The starting design is a 118-residue nanobody that sits across helices, strands and loops of a Fido domain-containing protein from Rhodobacterales. All structures and binding outcomes here come from prediction, not measurement.

Target: MTAEENGYAWPNADAILDETSAFMDTMGHRMVLNDRDAFEAGLERARSAAEYQPEAKLAYLAALMYDGIATPHALMDGNKRAGAIAALTLITLNGSFLDVSETDLEAKLRARVAGKLSVSDLAEYFEANTYPDIQ

Starting nanobody: EVQLVESGGGLVQPGGSLTLSCAASGFIFSFFPRAWYRQAPGKKRELVAAISGIGRTKYMDSVKGRFTISRDNAKNSVYLQMNSLRAEDTAVYYCARYSPNNDEPYSWGQGTLVTVSS

Folding the sequences together gives this model.
């Protein structure tokens, strides 16, 4: 389920959690959500930014969404994966896609959580590699 | 990281049909647009058809109306239904990510040979 607000389509929390759970199941891991409110606050971070910064680009909003989910510990495990799924879903819902190798993306996302890459740096990476989708 | 396995190629008469399939791995399959490319002997590789993560499609002019690209995100698979095949469709067909700037995709499969001949 998606919702439109401020000209963007926004990922639904249940849909992101369902997709994350399905992916973790394929790896033999059970997703455990410890703090639903923290997870939803992480999703809301990008929506709030879009409301207060109408010039904010999709790539910046996606980077905020990743950081808002991956950095707090709303899930027992899989926070980076949930953040990645949310950010990529936001990009996809809004008619774009991220054209990077999966290996390079994983390295950038890990570097963000490790504090080696700022949110701004991640946003720049997304912006440089986000393209309009097939019409 | 991502392994791509094409299958379904073969020898077929003009006017015949084939279905190509491609299985991929990796958790981000559904977020990347996917494409079929082909390369005939002595020619450069060309885009045949592409499909977005949400199902929007694009075709080269010479295959439009004859080929149908589809995907099944639950199976991490992409397909190319080829109908009304012509000799000019003879090529090795490759499954890859769609590249909007005509850049090389990050990886290619082995390809699957389609031969259209009497």
């Amino acid at each position: 389920m998606t919702a439109e607000e401020n000209g963007y389509a926004w990922p639904n929390a249940d849909a992101i959690l369902d997709e994350t759970s399905a992916f973790m199941d394929t790896m033999g891991h059970r997703m455990v959500l410890n703090d639903r409110d923290a997870f939803e606050a992480g999703l809301e971070r990008a929506r709030s930014a879009a409301e207060y910064q109408p010039e904010a680009k999709l790539a910046y909003l996606a980077a905020l969404m990743y950081d808002g989910i991956a950095t707090p510990h709303a899930l027992m495990d899989g926070n980076k994966r949930a953040g990645a799924i949310a950010a990529l879903t936001l990009i996809t819902l809004n008619g774009s896609f991220l054209d990077v190798s999966e290996t390079d993306l994983e390295a950038k996302l890990r570097a963000r959580v490790a504090g080696k890459l700022s949110v701004s740096d991640l946003a720049e990476y997304f912006e440089a590699n986000t393209y309009p989708d097939i019409q | 990281e991502v392994q791509l396995v094409e299958s379904g190629g073969g020898l077929v008469q003009p006017g015949g049909s084939l279905t190509l399939s491609c299985a991929a791995s990796g958790f981000i399959f559904s977020f990347f647009p996917r494409a079929w490319y082909r390369q005939a002997p002595g020619k450069k590789r060309e885009l045949v058809a592409a499909i977005s993560g949400i199902g929007r499609t694009k075709y080269m002019d010479s295959v439009k109306g004859r080929f149908t690209i589809s995907r099944d995100n639950a199976k991490n698979s992409v397909y190319l239904q080829m109908n009304s095949l012509r000799a000019e469709d003879t090529a090795v067909y490759y499954c890859a990510r769609y590249s909007p700037n005509n850049d090389e995709p990050y990886s290619w499969g082995q390809g699957t040979l389609v031969t259209v001949s009497s």

Numbering is sequential along each chain. In CDR1, Phe27, Ile28 and Phe31 cover a hydrophobic patch formed by target Phe23, Ala84, Ile85 and Leu88, while CDR2 rests on target Ile134. CDR3 lies over target Phe97 and Tyr131, with its Arg97 forming a salt bridge to target Asp99. Each mutant is made from, and compared with, the best sequence so far, called the working design.

The first mutant combines Ile54 to Thr in CDR2 with Pro100 to Arg and Asn101 to Gly in CDR3. Ile54 grazes target Thr92, Pro100 rests on target Phe97 and Tyr131, and Asn101 hydrogen bonds to that tyrosine. Predicted binding is essentially unchanged, so none is kept. Thr54 hydrogen bonds to target Asp133 and both new CDR3 residues bond through their backbones to target Asp99, perhaps offsetting the lost tyrosine bond.

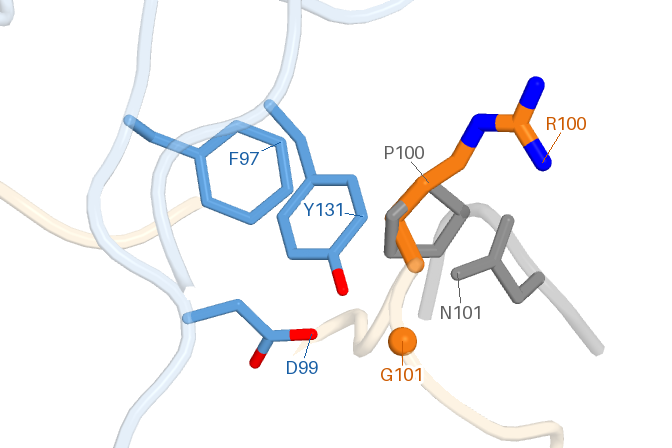
Pro100 to Arg and Asn101 to Gly (old side chains gray, new orange) beside target Phe97, Asp99 and Tyr131 (blue). Each close-up shows one of several predicted models, with close polar atoms joined by dashes; the description keeps to bonds found in a majority of the models.

Next, Ile28 to Asn accompanies Asn101 to Phe. Ile28 touches target Leu88 and Glu102, and Asn101 meets target Tyr131. The pair is predicted to be deleterious. No reliable pose emerges, so contacts cannot apportion the blame.

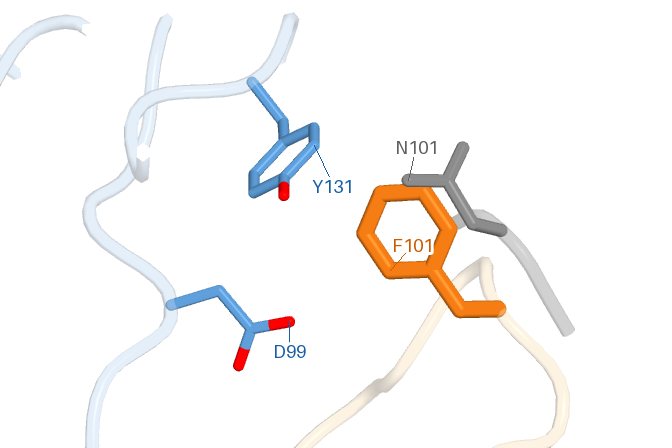
Asn101 to Phe, with target Asp99 and Tyr131.

Asn101 to Phe alone isolates the change at target Tyr131. Predicted affinity falls sharply, again without a dependable pose. Since glycine is tolerated here in the first mutant, the ring's bulk is a likelier problem than the missing hydrogen bond.

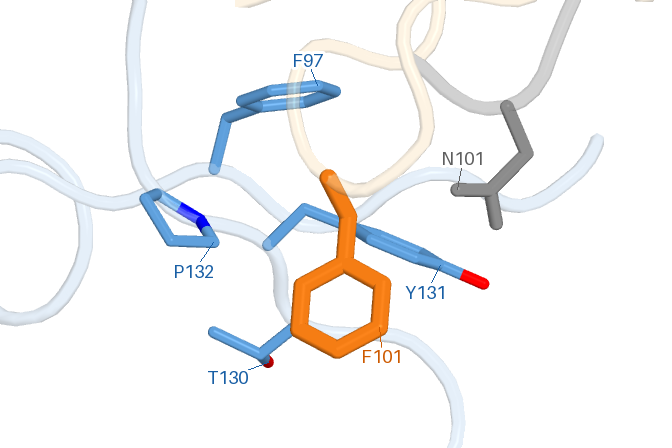
Asn101 to Phe, overlaid on the earlier pose near target Phe97 and Tyr131.

Thr57 to Phe alters a CDR2 residue on the fringe of target Ile134 and Gln135. The replacement is predicted to be neutral and is dropped. The ring only brushes the same residues, suggesting that little of it gets buried.

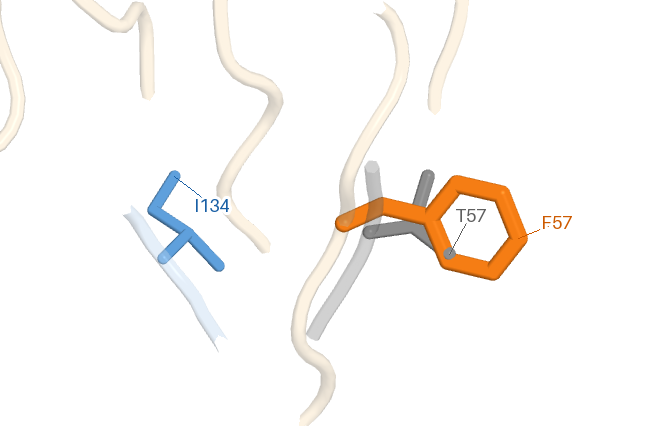
Thr57 to Phe beside target Ile134.

Phe32 to Tyr, in CDR1, is then paired with Pro100 to Arg. Phe32 skims target Leu98 and Val100, while Pro100 contacts target Phe97 and Tyr131. The mutant scores about level with the starting design, which stays. Tyr32 hydrogen bonds to the target backbone at Leu98 and Val100, but Arg100 loses target Phe97, so the effects may cancel.

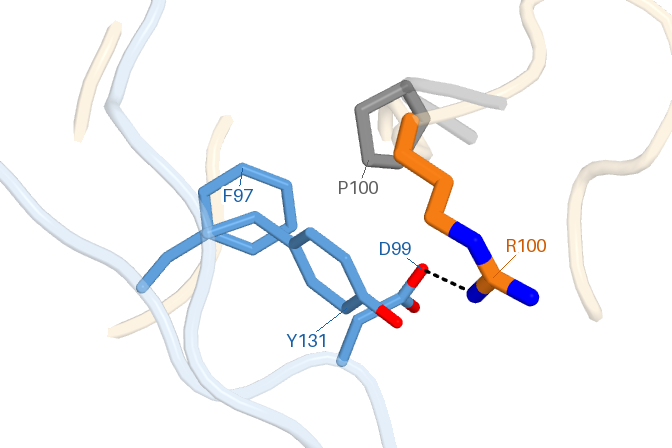
Pro100 to Arg, with target Phe97, Asp99 and Tyr131.

Another mutant carries Phe27 to Asn, Pro33 to Ile and Ser52 to Arg. The originals touch the target's helical patch, Phe97 and Ile134, respectively. Predicted binding is greatly reduced, and the pose is uncertain. Lost hydrophobic contact or crowding could be responsible, but no replacement can be singled out.

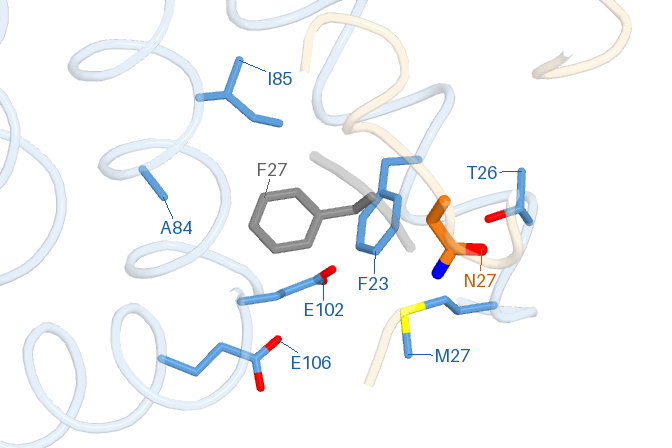
Phe27 to Asn, overlaid on the earlier pose near target Phe23, Ala84 and Ile85.

Within CDR1, Ser30 to Arg joins Phe32 to Tyr. Ser30 hardly reaches target Glu19, and Phe32 sits loosely by target Leu98 and Val100. Predicted affinity rises, and this becomes the working design. Arg30 forms a salt bridge with target Glu19 and a hydrogen bond with Thr89, while Tyr32 bonds to the backbone of target Leu98. Longer reach and an added hydroxyl plausibly turn marginal contacts into specific ones, though their shares are unknown.

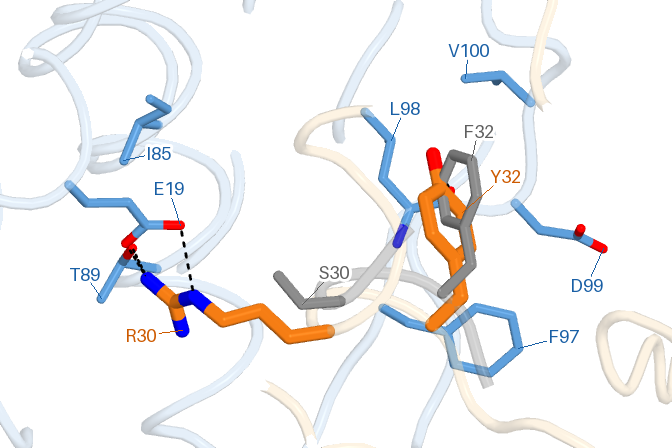
Ser30 to Arg and Phe32 to Tyr, with target Glu19, Thr89 and Leu98.

Phe27 to Leu, Gly53 to Ala and Tyr106 to Gly follow. Phe27 covers the helical patch, the Gly53 backbone bonds to target Asp133, and CDR3's Tyr106 lies along target Asp99 through Ser101. The set is predicted to be neutral and is not kept. Leu27 retains target Phe23 and Ile85, and Ala53 reaches target Thr92, possibly compensating for the contacts Gly106 gives up.

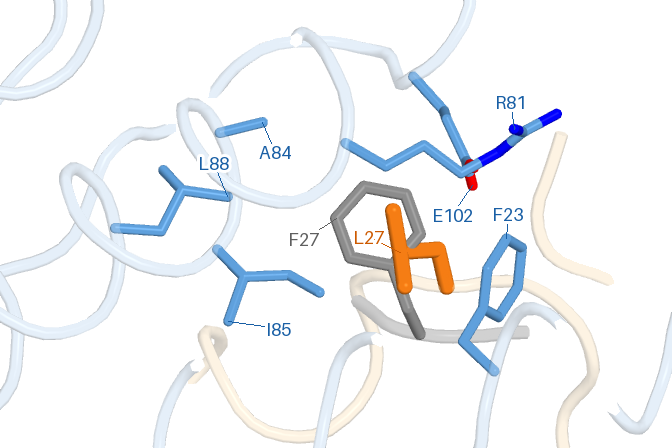
Phe27 to Leu among target Phe23, Ala84 and Ile85.

Pro100 to Ser replaces a ring resting on target Phe97. Predicted binding is unchanged, so proline stays. Serine hydrogen bonds to target Asp99 and touches Tyr131, apparently an even trade.

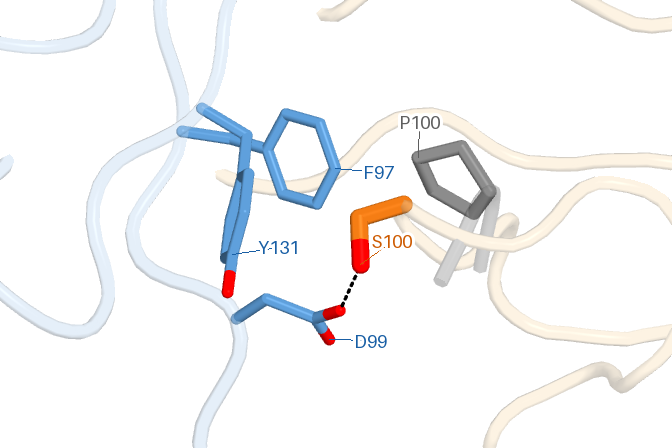
Pro100 to Ser, with target Phe97, Asp99 and Tyr131.

Phe27 to Arg with Arg30 to Leu moves the positive charge within CDR1. Beforehand, Phe27 covers the helical patch and Arg30 engages target Glu19 and Thr89. The mutant scores below the working design. Arg27 takes over the salt bridge, but Leu30 makes little contact and Tyr32 loses its backbone bond. Pairing with target Glu19 seems insufficient without the surrounding contacts.

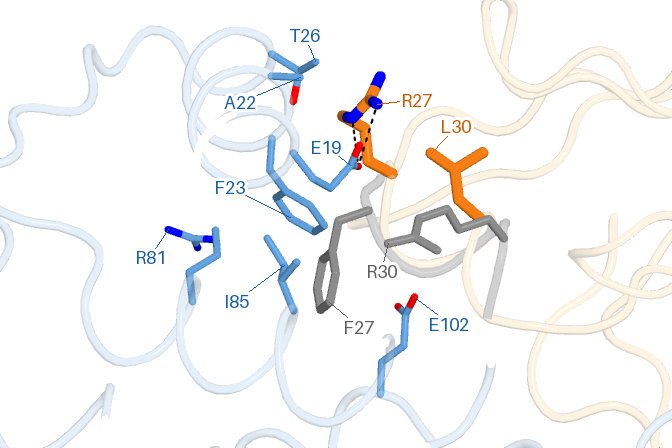
Phe27 to Arg and Arg30 to Leu near target Glu19, Phe23 and Ile85.

Gly53 to Val adds a side chain where the CDR2 backbone bonds to target Asp133. It is predicted to strengthen binding and is carried forward. Valine keeps that bond and nestles against target Thr92 and Asp133, while binder Phe31 also reaches Thr92. The small branched group probably fills space that glycine leaves empty.

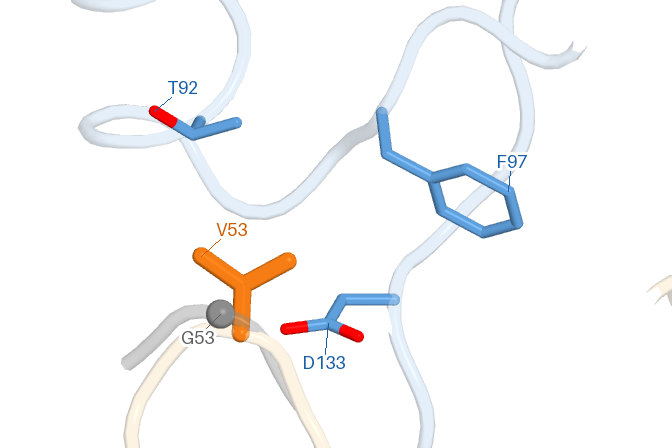
Gly53 to Val, with target Thr92, Phe97 and Asp133.

The next mutant has Gly26 to Tyr, Phe31 to Ile and Ser52 to Asn. Gly26 skirts target Phe23 and Glu102, Phe31 spans target Ile85, Leu88, Thr89 and Thr92, and Ser52 meets target Ile134. Predicted affinity falls steeply. Tyr26 adds little, Ile31 packs against only Leu88, and Arg30 loses its bond to Thr89, although Asn52 gains hydrogen bonds. Reduced coverage of the helix is a plausible cause, but is not isolated.

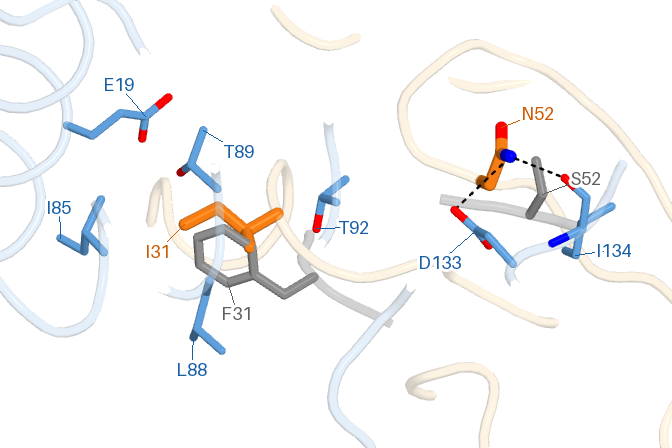
Phe31 to Ile and Ser52 to Asn, with target Leu88, Thr92, Asp133 and Ile134.

Pro33 to Ala comes with Ser99 to Arg in CDR3. Pro33 contacts target Phe97 and Ile134, and Ser99 hydrogen bonds to target Asp99. The pair is predicted to weaken binding. Arg99 makes a salt bridge with that aspartate, but Ala33 scarcely touches the target, and binder Tyr32, Lys58 and Tyr106 lose contacts. Those losses seem to outweigh the new charge pair.

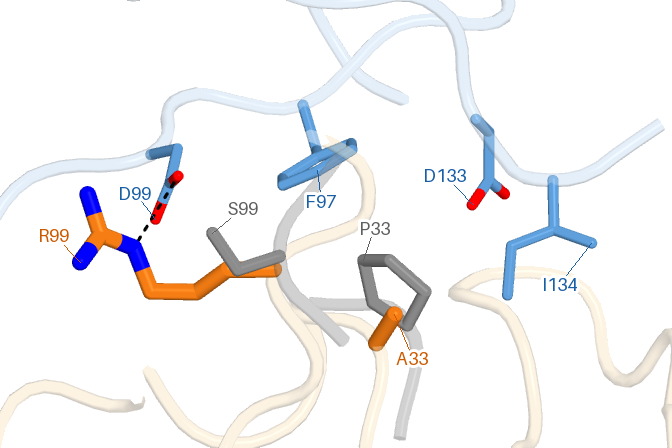
Pro33 to Ala and Ser99 to Arg near target Phe97, Asp99 and Ile134.

Pro33 to Glu and Ser52 to Val alter two neighbors of target Ile134. Predicted binding is much reduced. Glu33 still touches target Phe97, but both positions lose Ile134, and Val53 disengages from target Asp133. A carboxylate may be unwelcome on this hydrophobic surface near an aspartate, and Val52 may also fit poorly.

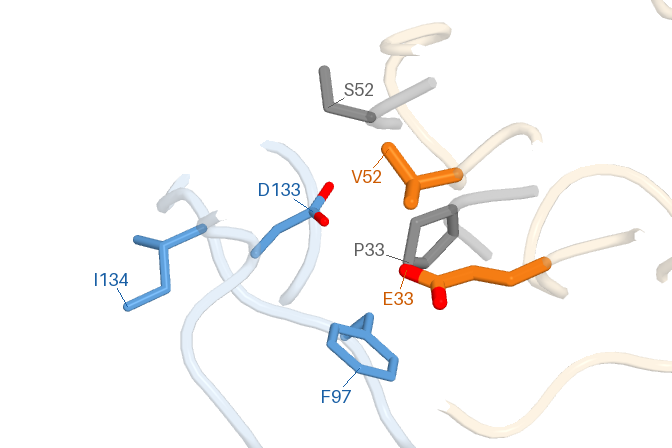
Pro33 to Glu and Ser52 to Val, with target Phe97, Asp133 and Ile134.

Arg34 to Met, Ile54 to Thr and Asn102 to Ser change one residue per CDR. Ile54 grazes target Asp133, and the others make no consistent contact. Predicted binding is improved, and all three are kept. The new residues are just as peripheral, so their contacts do not explain the gain. The effect may be indirect: Phe27 leaves the helical patch for target Glu102, Tyr32 hydrogen bonds to that glutamate, and Ile28 meets target Ile85.

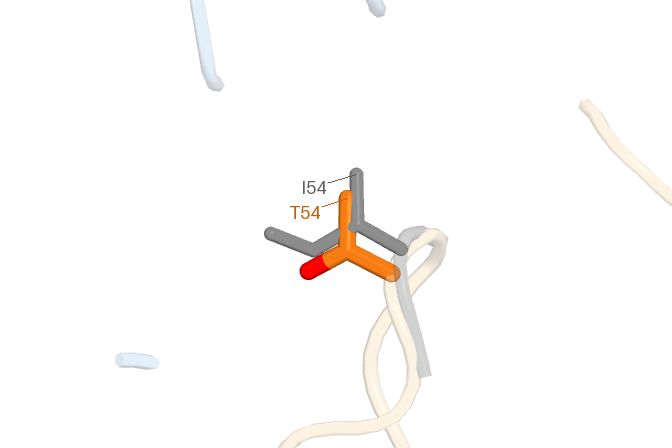
Ile54 to Thr, with no target residue close enough to draw.

This last mutant is the best overall, scoring far above the start with a confidently predicted interface. It carries Ser30 to Arg, Phe32 to Tyr, Arg34 to Met, Gly53 to Val, Ile54 to Thr and Asn102 to Ser.

Final nanobody: EVQLVESGGGLVQPGGSLTLSCAASGFIFRFYPMAWYRQAPGKKRELVAAISVTGRTKYMDSVKGRFTISRDNAKNSVYLQMNSLRAEDTAVYYCARYSPNSDEPYSWGQGTLVTVSS

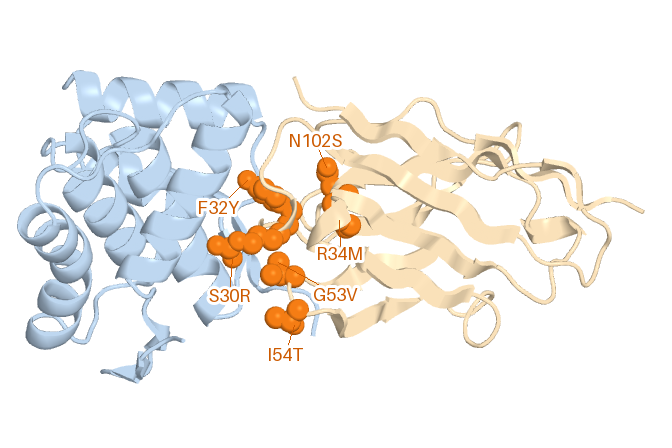
The final complex, with the target pale blue, the binder pale orange and side chains that differ from the start as orange spheres.

For this target, the predictions favor hydrophobic coverage with well-placed polar contacts around it. In CDR1, that means an aromatic Phe31 across the helix bearing target Leu88, Arg30 reaching target Glu19 and Thr89, a hydrogen-bonding Tyr32, and a compact Pro33 against target Phe97. CDR2 does best with a small Ser52 by target Ile134 and a modest hydrophobe, Val53, against target Thr92. In CDR3, Arg97 and Ser99 supply polar partners for the target's acidic stretch from Asp99 to Glu102.

Binder positions 57, 100 and 106 appear more forgiving. The predictions disfavor phenylalanine at 101 and, judging only from combined replacements, polar residues at 27, a smaller side chain at 31 and loss of Pro33. They give little reason to buy a new salt bridge or hydrogen bond at the cost of existing packing.